The target is a DUF2218 domain-containing protein from the Roseobacteraceae, a family of bacteria. Its binding site is a mostly helical surface where positively charged side chains lie beside a hydrophobic patch.

Target sequence: MQLHSTFSTQRGGRYLSALCHHFGRKVEAWCDADTGWVTFPFGRCDLKQDVSGLRLVISATSQADLDRVVQVVTSHLERFAFLEHPELEWNHPAETSPSAMSEPTPHH

Starting design, a 92-residue helical minibinder: MSEEALKILEEIRKEARKLANKQLKKLEPGSPEYELVEEVEFSVDDDVNELTDFIKDGDEEGYEQYLKYFSKELPKHLYFLKNFEEVIKRAQ

The predicted pose of the binder on its target:
């Protein structure tokens, strides 16, 4: 189960590093300048940044765990980015579905 | 000026870490009290990182805005770390 979000910002590298460093004190996390990940006991967050912003992919095996990862990541990003007032929307894109013509988005 | 700010920020990080470690020695690792002390120390460490990055990037407006936030929060965190036993006793 996955949710995706994008935050438009010129500070994506800063937030990527801050999130990975923050969580990495307690769980496995890693990042370089453009990508990173955090592995929680209840799920995972993958991050990628570029000049347009920060992309987040959250994954878990249950809806309850998915909601928990969303809450933890959103609250921390909102804190690090409080000067920019982020408004995250979390979406159910079936991006791993065959996005070839058979990615039947009406279907989600 | 920025060199002095960086020096002060590092002293703040060290002081918060010192206060937290003194309390953590008395607490069972993984207990709610232990994790609460860690969370407060992590918050100070994060804020010092952010202020340091604003200085390094030359972002004066971001630094001043974040510093306003930090100046309100830091005294609360330091009080908590220094007086943890009294705070917990009152919360029962």
């Amino acid at each position: 189960m996955q949710l995706h979000s994008t935050f438009s910002t010129q500070r994506g590298g800063r937030y990527l590093s801050a999130l990975c460093h923050h969580f990495g004190r307690k769980v496995e996390a890693w990042c370089d300048a453009d990508t990173g990940w955090v592995t929680f006991p209840f799920g995972r967050c993958d991050l990628k940044q570029d000049v347009s912003g920060l992309r987040l992919v959250i994954s878990a095996t249950s809806q309850a765990d998915l909601d928990r990862v969303v809450q933890v990541v959103t609250s921390h990003l909102e804190r690090f980015a409080f000067l920019e007032h982020p408004e995250l929307e979390w979406n159910h894109p079936a991006e791993t579905s065959p996005s070839a013509m058979s990615e039947p988005t009406p279907h989600h | 000026m920025s060199e002095e700010a960086l020096k002060i920020l590092e002293e703040i990080r060290k002081e918060a870490r010192k206060l937290a470690n003194k309390q953590l020695k008395k607490l069972e690792p993984g207990s709610p009290e232990y994790e609460l002390v860690e969370e407060v120390e992590f918050s100070v460490d994060d804020d010092v990182n952010e202020l340091t990055d604003f200085i390094k990037d030359g972002d004066e407006e971001g630094y001043e805005q974040y510093l306003k936030y930090f100046s309100k929060e830091l005294p609360k965190h330091l009080y908590f770390l220094k007086n943890f036993e009294e705070v917990i006793k009152r919360a029962q």

All structures and binding effects here are computed, and none has been tested experimentally. Each mutant is made from, and compared with, the best design so far, called the template. Mutations are always in the binder.

## Mutant 1

Q: Binder Asp46 touches the target's His22, Arg25, Arg79 and Phe80, and Tyr69 rests on target Phe82. Does changing aspartate 46 to lysine and tyrosine 69 to tryptophan lose or gain affinity?

A: It loses a great deal of predicted affinity, and no reliable binding pose emerges. Lysine probably repels the arginines that aspartate attracted, though tryptophan may contribute.

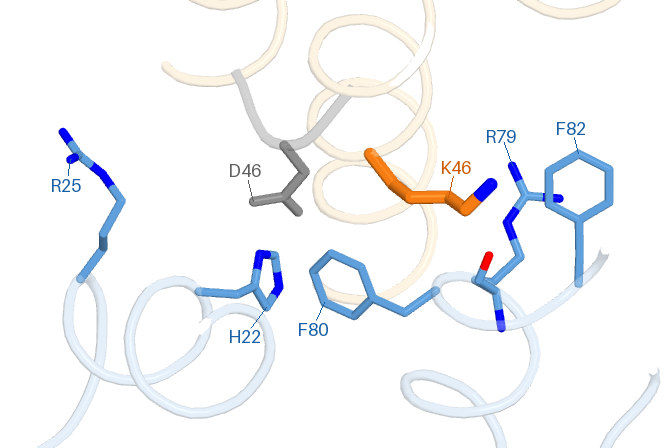
Aspartate 46 to lysine near target His22, Arg25 and Arg79, with the old side chain gray, the new one orange and target residues blue. Here and below, any dashes link polar atoms that lie close in one sampled model; some don't hold up in repeat predictions, and the text doesn't count them.

## Mutant 2

Q: Binder Glu50 and Tyr66 lie against target Phe80 and Phe82, respectively. Is the mutant with glutamate 50 to lysine and tyrosine 66 to phenylalanine the better binder?

A: Yes, it is predicted to be better and becomes the template. Lys50 hydrogen-bonds to the target's Phe80 backbone, Phe66 keeps the ring contact, and binder Asp53 gains a salt bridge to target Arg14. The new polar contacts may explain the gain.

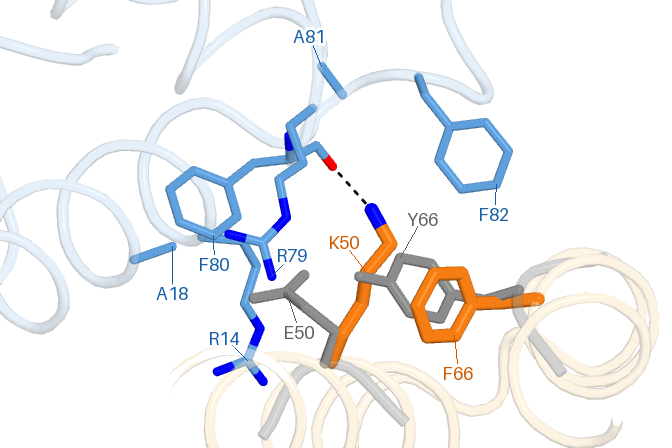
Glutamate 50 to lysine and tyrosine 66 to phenylalanine, near target Phe80 and Phe82.

## Mutant 3

Q: Binder Ser43 and Asp46 both engage target Arg79, with Asp46 also reaching His22, Arg25 and Phe80. Should we expect improvement from serine 43 to glutamine and aspartate 46 to threonine?

A: No, expect a steep decline, with no dependable pose. Neutral threonine cannot replace aspartate's salt bridges, a likely cause alongside glutamine's extra bulk.

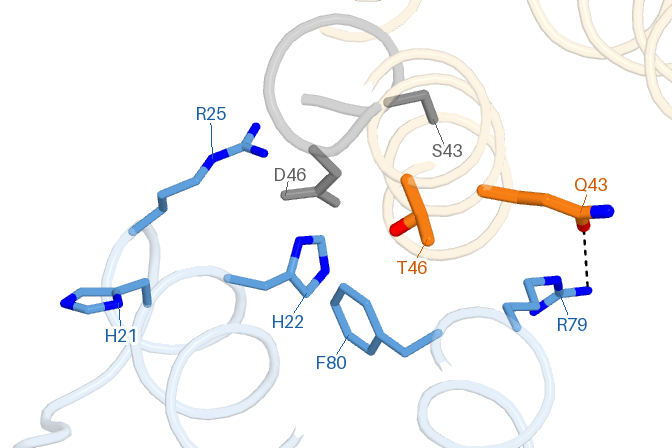
Serine 43 to glutamine and aspartate 46 to threonine, near target His22, Arg25 and Arg79.

## Mutant 4

Q: Binder Lys50 bonds to the target's Phe80 backbone, and Asp53 pairs with target Arg14. Does affinity fall or rise with lysine 50 to histidine and aspartate 53 to serine?

A: Predicted affinity falls sharply. His50 touches Phe80 without the hydrogen bond, Ser53 only grazes Arg14, and binder Asp46 loses its bridge to target Arg79. The weakened polar network is probably responsible.

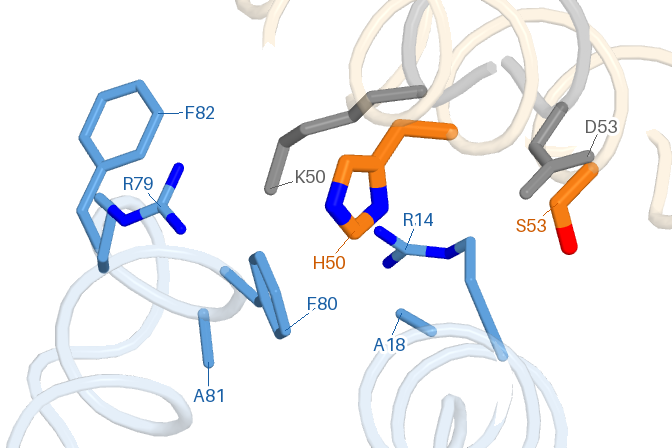
Lysine 50 to histidine and aspartate 53 to serine, near target Arg14 and Phe80.

## Mutant 5

Q: Binder Lys50 holds the target's Phe80 backbone, while Phe66 leans on target Phe82. Do lysine 50 to arginine and phenylalanine 66 to alanine make a better binder?

A: Yes, the prediction improves, and both mutations enter the template. Arg50 lies against target Ala18 and Phe80. Ala66 makes little contact, but binder Phe70 now meets Phe82, perhaps compensating for the missing ring.

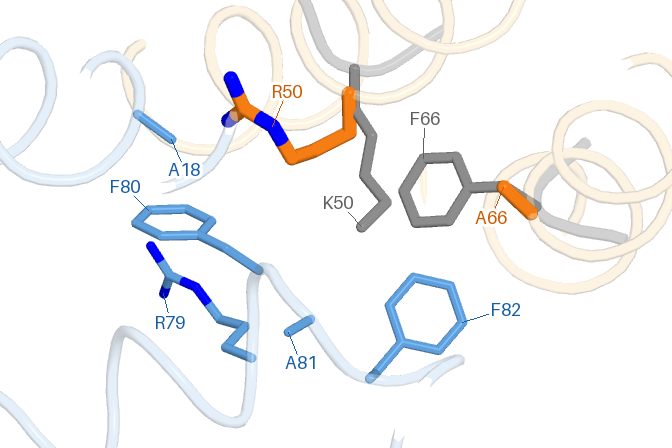
Lysine 50 to arginine and phenylalanine 66 to alanine, near target Ala18, Phe80 and Phe82.

## Mutant 6

Q: Binder Glu38 pairs with target Lys26, and Arg50 covers target Ala18 and Phe80. If we introduce glutamate 38 to leucine and arginine 50 to aspartate, should binding improve?

A: No, expect a large decline. Leu38 makes no lasting contact. Asp50 pairs with target Arg14, but binder Asp53 loses that partner, so the mutant seems to give up packing merely to swap salt bridges.

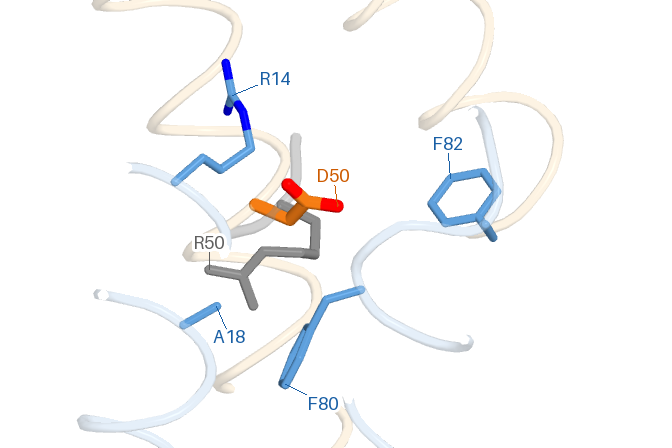
Arginine 50 to aspartate, near target Arg14, Ala18 and Phe80.

## Mutant 7

Q: Binder Gln65 touches target Leu83, and Phe70 touches target Phe82. What happens to affinity with glutamine 65 to methionine and phenylalanine 70 to methionine?

A: Predicted affinity drops heavily. Met65 still reaches Leu83, but Met70 loses steady contact. With residue 66 now small, the ring at 70 may be hard to spare.

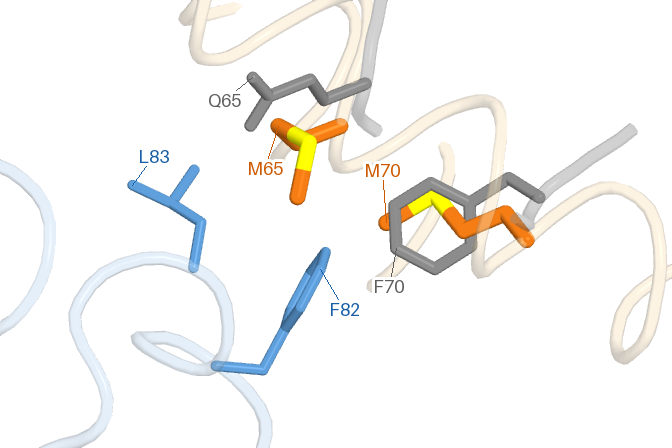
Glutamine 65 and phenylalanine 70 each changed to methionine, near target Phe82 and Leu83.

## Mutant 8

Q: Binder Phe54 rests on target Arg11 and Leu83, while loop residue Asp59 has no regular partner. Is the mutant with phenylalanine 54 to leucine and aspartate 59 to threonine better?

A: No, it is predicted to be far worse, and its pose is uncertain. Leucine lacks a flat face to lay against arginine, which may matter, as may the loop's lost charge.

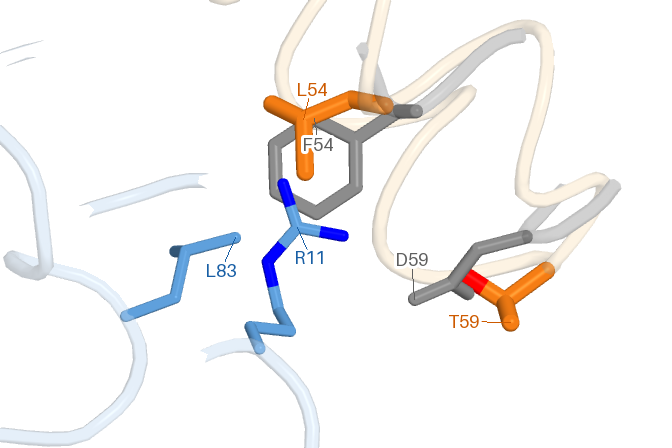
Phenylalanine 54 to leucine and aspartate 59 to threonine, laid onto the template's pose near target Arg11 and Leu83.

## Mutant 9

Q: Binder Asn49 brushes target His21 and Arg25, and Arg50 lies on target Ala18 and Phe80. Should asparagine 49 to serine and arginine 50 to leucine help?

A: No, expect a major setback. Ser49 loses touch, Leu50 contacts target Arg14 instead, and binder Asp53 and Asp57 each lose a salt bridge. Leucine may be too short to fill arginine's place.

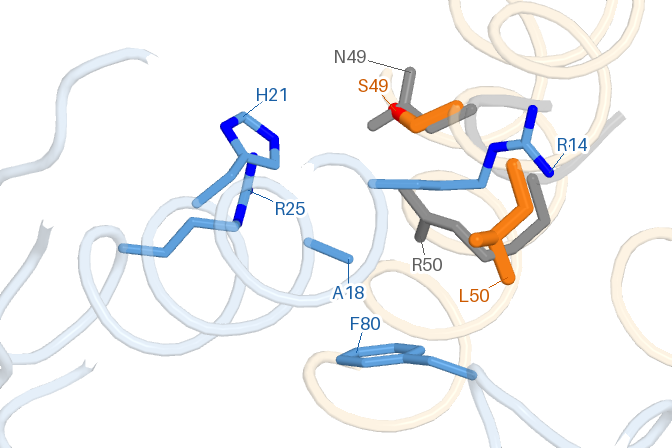
Asparagine 49 to serine and arginine 50 to leucine, near target Arg14, His21 and Phe80.

## Mutant 10

Q: Binder Phe42 lies on target Arg25 and Lys26, and Phe54 on target Arg11 and Leu83. Is affinity lost or gained with phenylalanine 42 to tryptophan and phenylalanine 54 to tyrosine?

A: It gains predicted affinity, and this mutant becomes the template. Both rings keep their partners, and Tyr54 adds a hydrogen bond to Arg11. That bond, tryptophan's broader face, or both may outweigh binder Glu38's lost bridge to Lys26.

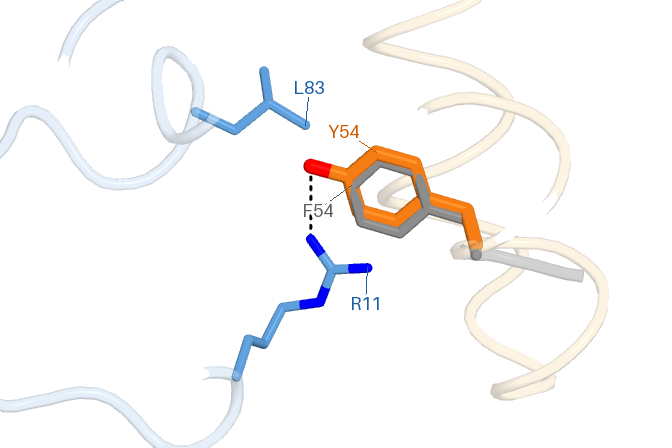
Phenylalanine 54 to tyrosine, near target Arg11 and Leu83.

## Mutant 11

Q: Binder Arg50 contacts target Ala18 and Phe80, while Glu60 has no steady target contact. Do arginine 50 to methionine and glutamate 60 to isoleucine give a better binder?

A: No, the prediction is much worse. Met50 trades Ala18 for target Phe82, Ile60 stays out of contact, and salt bridges rearrange. These shifts don't explain so large a drop.

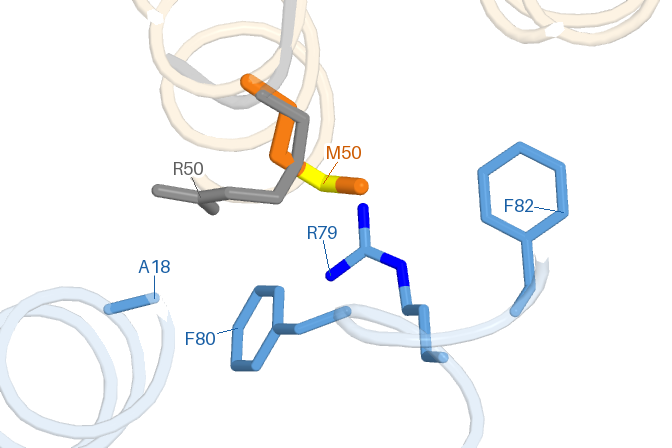
Arginine 50 to methionine, near target Ala18, Phe80 and Phe82.

## Mutant 12

Q: With binder Arg50 on target Ala18 and Phe80, and Asp59 unpartnered, should we expect improvement from arginine 50 to methionine and aspartate 59 to glutamate?

A: No, expect a decline. Met50 again sits on target Phe80 and Phe82. Glu59 reaches target Arg11 and Arg14, but binder Asp57 and Asp53 each lose a bridge to them, suggesting that the acids compete.

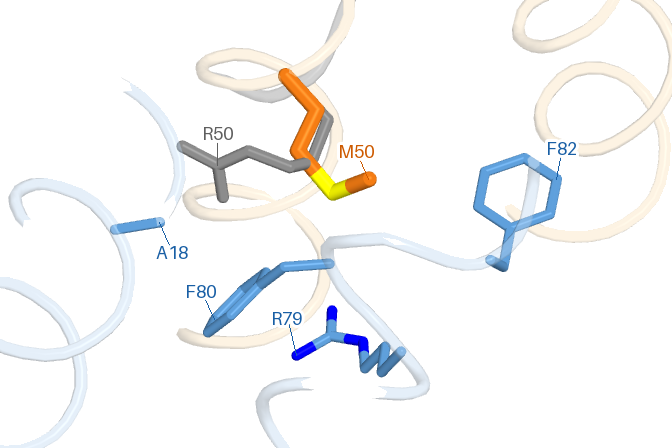
Arginine 50 to methionine, with target Ala18, Arg79, Phe80 and Phe82.

## Mutant 13

Q: Neither Asp59 nor Lys82 of the binder steadily touches the target. Which way does affinity move with aspartate 59 to glutamate and lysine 82 to glutamate?

A: Predicted affinity goes a long way down. Glu82 finds no partner, while Glu59 again takes target Arg11 and Arg14, apparently at the expense of binder Asp53, Tyr54 and Asp57.

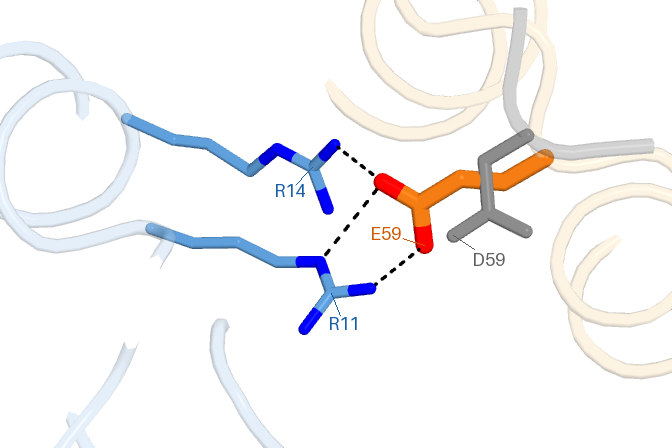
Aspartate 59 to glutamate, near target Arg11 and Arg14.

## Mutant 14

Q: Binder Met1, like Asp59, has no lasting target contact. Is the mutant with methionine 1 to proline and aspartate 59 to glutamate the better binder?

A: No, it is predicted to be far worse. Pro1 makes no steady contact, Glu59 bridges the same arginines, and binder Asp57 and Arg50 release target Arg11 and Ala18, respectively. Glu59 is the common suspect, although it is never tested alone.

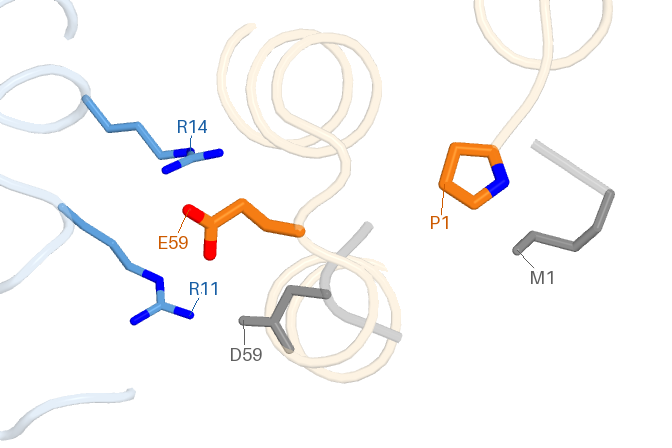
Methionine 1 to proline and aspartate 59 to glutamate, with target Arg11 and Arg14.

## Mutant 15

Q: Binder Asp46 engages target His22, Arg25, Arg79 and Phe80, and Gln65 touches target Leu83. Would aspartate 46 to glutamate and glutamine 65 to asparagine improve binding?

A: No, expect a severe decline, with no trustworthy pose. Glutamate preserves the charge, so length may matter at 46 too, though the shorter Asn65 could share the blame.

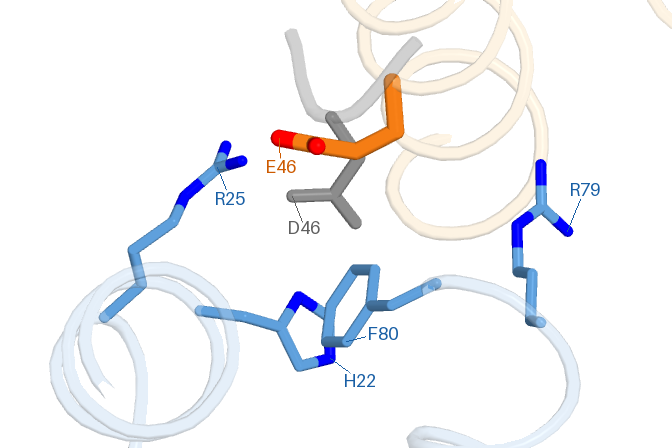
Aspartate 46 to glutamate, near target His22, Arg25 and Arg79.

## Mutant 16

Q: Binder Glu60 has no steady partner, and Ala66 just grazes target Phe82 and Leu83. Do glutamate 60 to isoleucine and alanine 66 to tyrosine lose or gain affinity?

A: Neither, by prediction, so the template stays. Ile60 remains unengaged. Tyr66 settles on Phe82 and Leu83 while binder Phe70 lets go, so one ring seems simply to replace another.

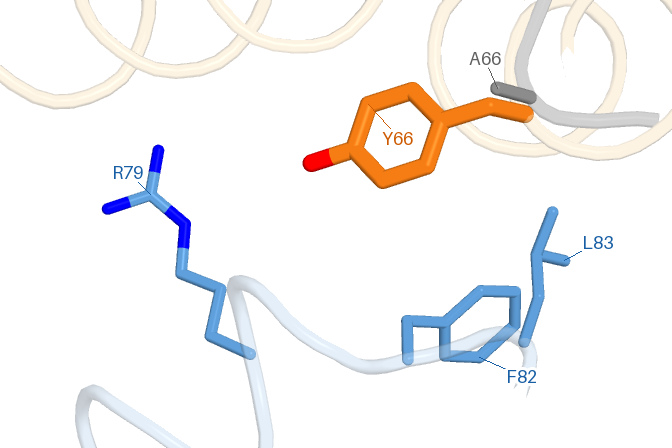
Alanine 66 to tyrosine, near target Phe82 and Leu83.

## Mutant 17

Q: Binder Arg50 rests on target Ala18 and Phe80, and Ala66 skims target Phe82 and Leu83. Are arginine 50 to methionine and alanine 66 to tyrosine an upgrade?

A: No, predicted binding is comparable, and neither is kept. Met50 contacts target Arg14, Tyr15 and Phe80, and Tyr66 again takes Phe82 from binder Phe70. Methionine's long chain appears workable in this setting, even though binder Asp57 loses target Arg11.

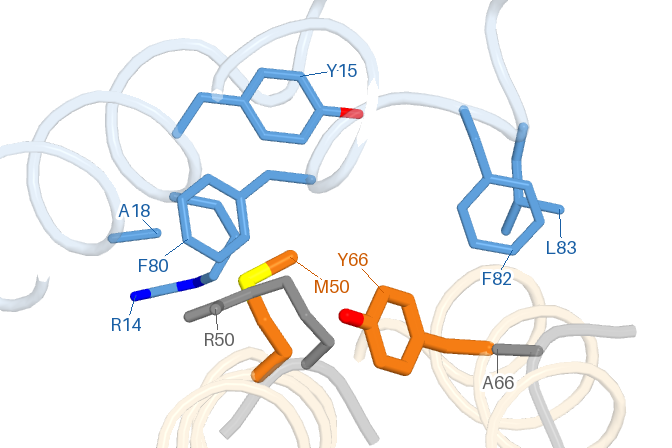
Arginine 50 to methionine and alanine 66 to tyrosine, near target Tyr15, Phe80 and Phe82.

## Mutant 18

Q: Binder Asp46 bridges target Arg25 and Arg79, and Asp53 bridges target Arg14. If we introduce aspartate 46 to threonine and aspartate 53 to alanine, should the binder improve?

A: No, expect a large decline, with no convincing pose. Removing both acids probably leaves those arginines short of partners.

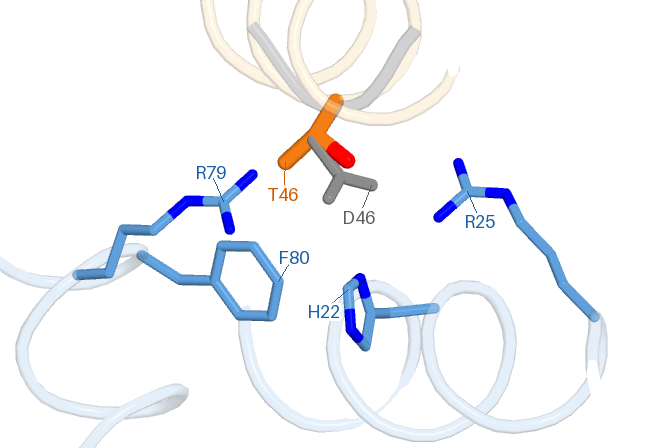
Aspartate 46 to threonine, laid onto the template's pose near target His22, Arg25 and Arg79.

## What this target wants

The best design is mutant 10, with a confidently modeled interface and far better predicted binding than the start. It carries Trp42, Arg50, Tyr54 and Ala66.

Final sequence: MSEEALKILEEIRKEARKLANKQLKKLEPGSPEYELVEEVEWSVDDDVNRLTDYIKDGDEEGYEQALKYFSKELPKHLYFLKNFEEVIKRAQ

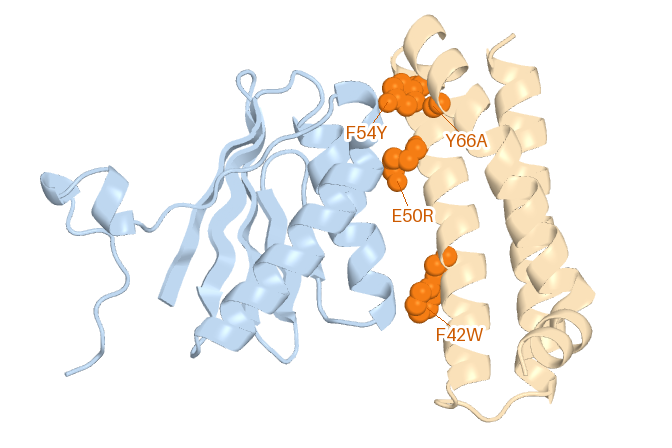
The final complex, with the target pale blue, the binder pale orange and side chains that differ from the start as orange spheres.

Since mutations come in pairs, each position's role is an inference. The predictions favor aspartates along the binder's second helix: Asp45 facing target Arg25, Asp46 among His22, Arg25 and Arg79, Asp53 facing Arg14, and Asp57 facing Arg11 and Arg14. Asp46 looks least negotiable, as every mutant replacing it lacks a reliable pose.

They also favor aromatic rings at binder positions 42 and 54, against target Arg25 and Lys26 and target Arg11 and Leu83, respectively. Position 50 suits a long side chain over target Phe80, preferably arginine. On the third helix, Gln65 meets target Leu83, while target Phe82 takes Tyr69 and another ring from either 66 or 70.

The predictions argue against shorter side chains at 50, removing the acid at 53, stripping those rings, or adding a glutamate at 59 that competes for arginines already paired.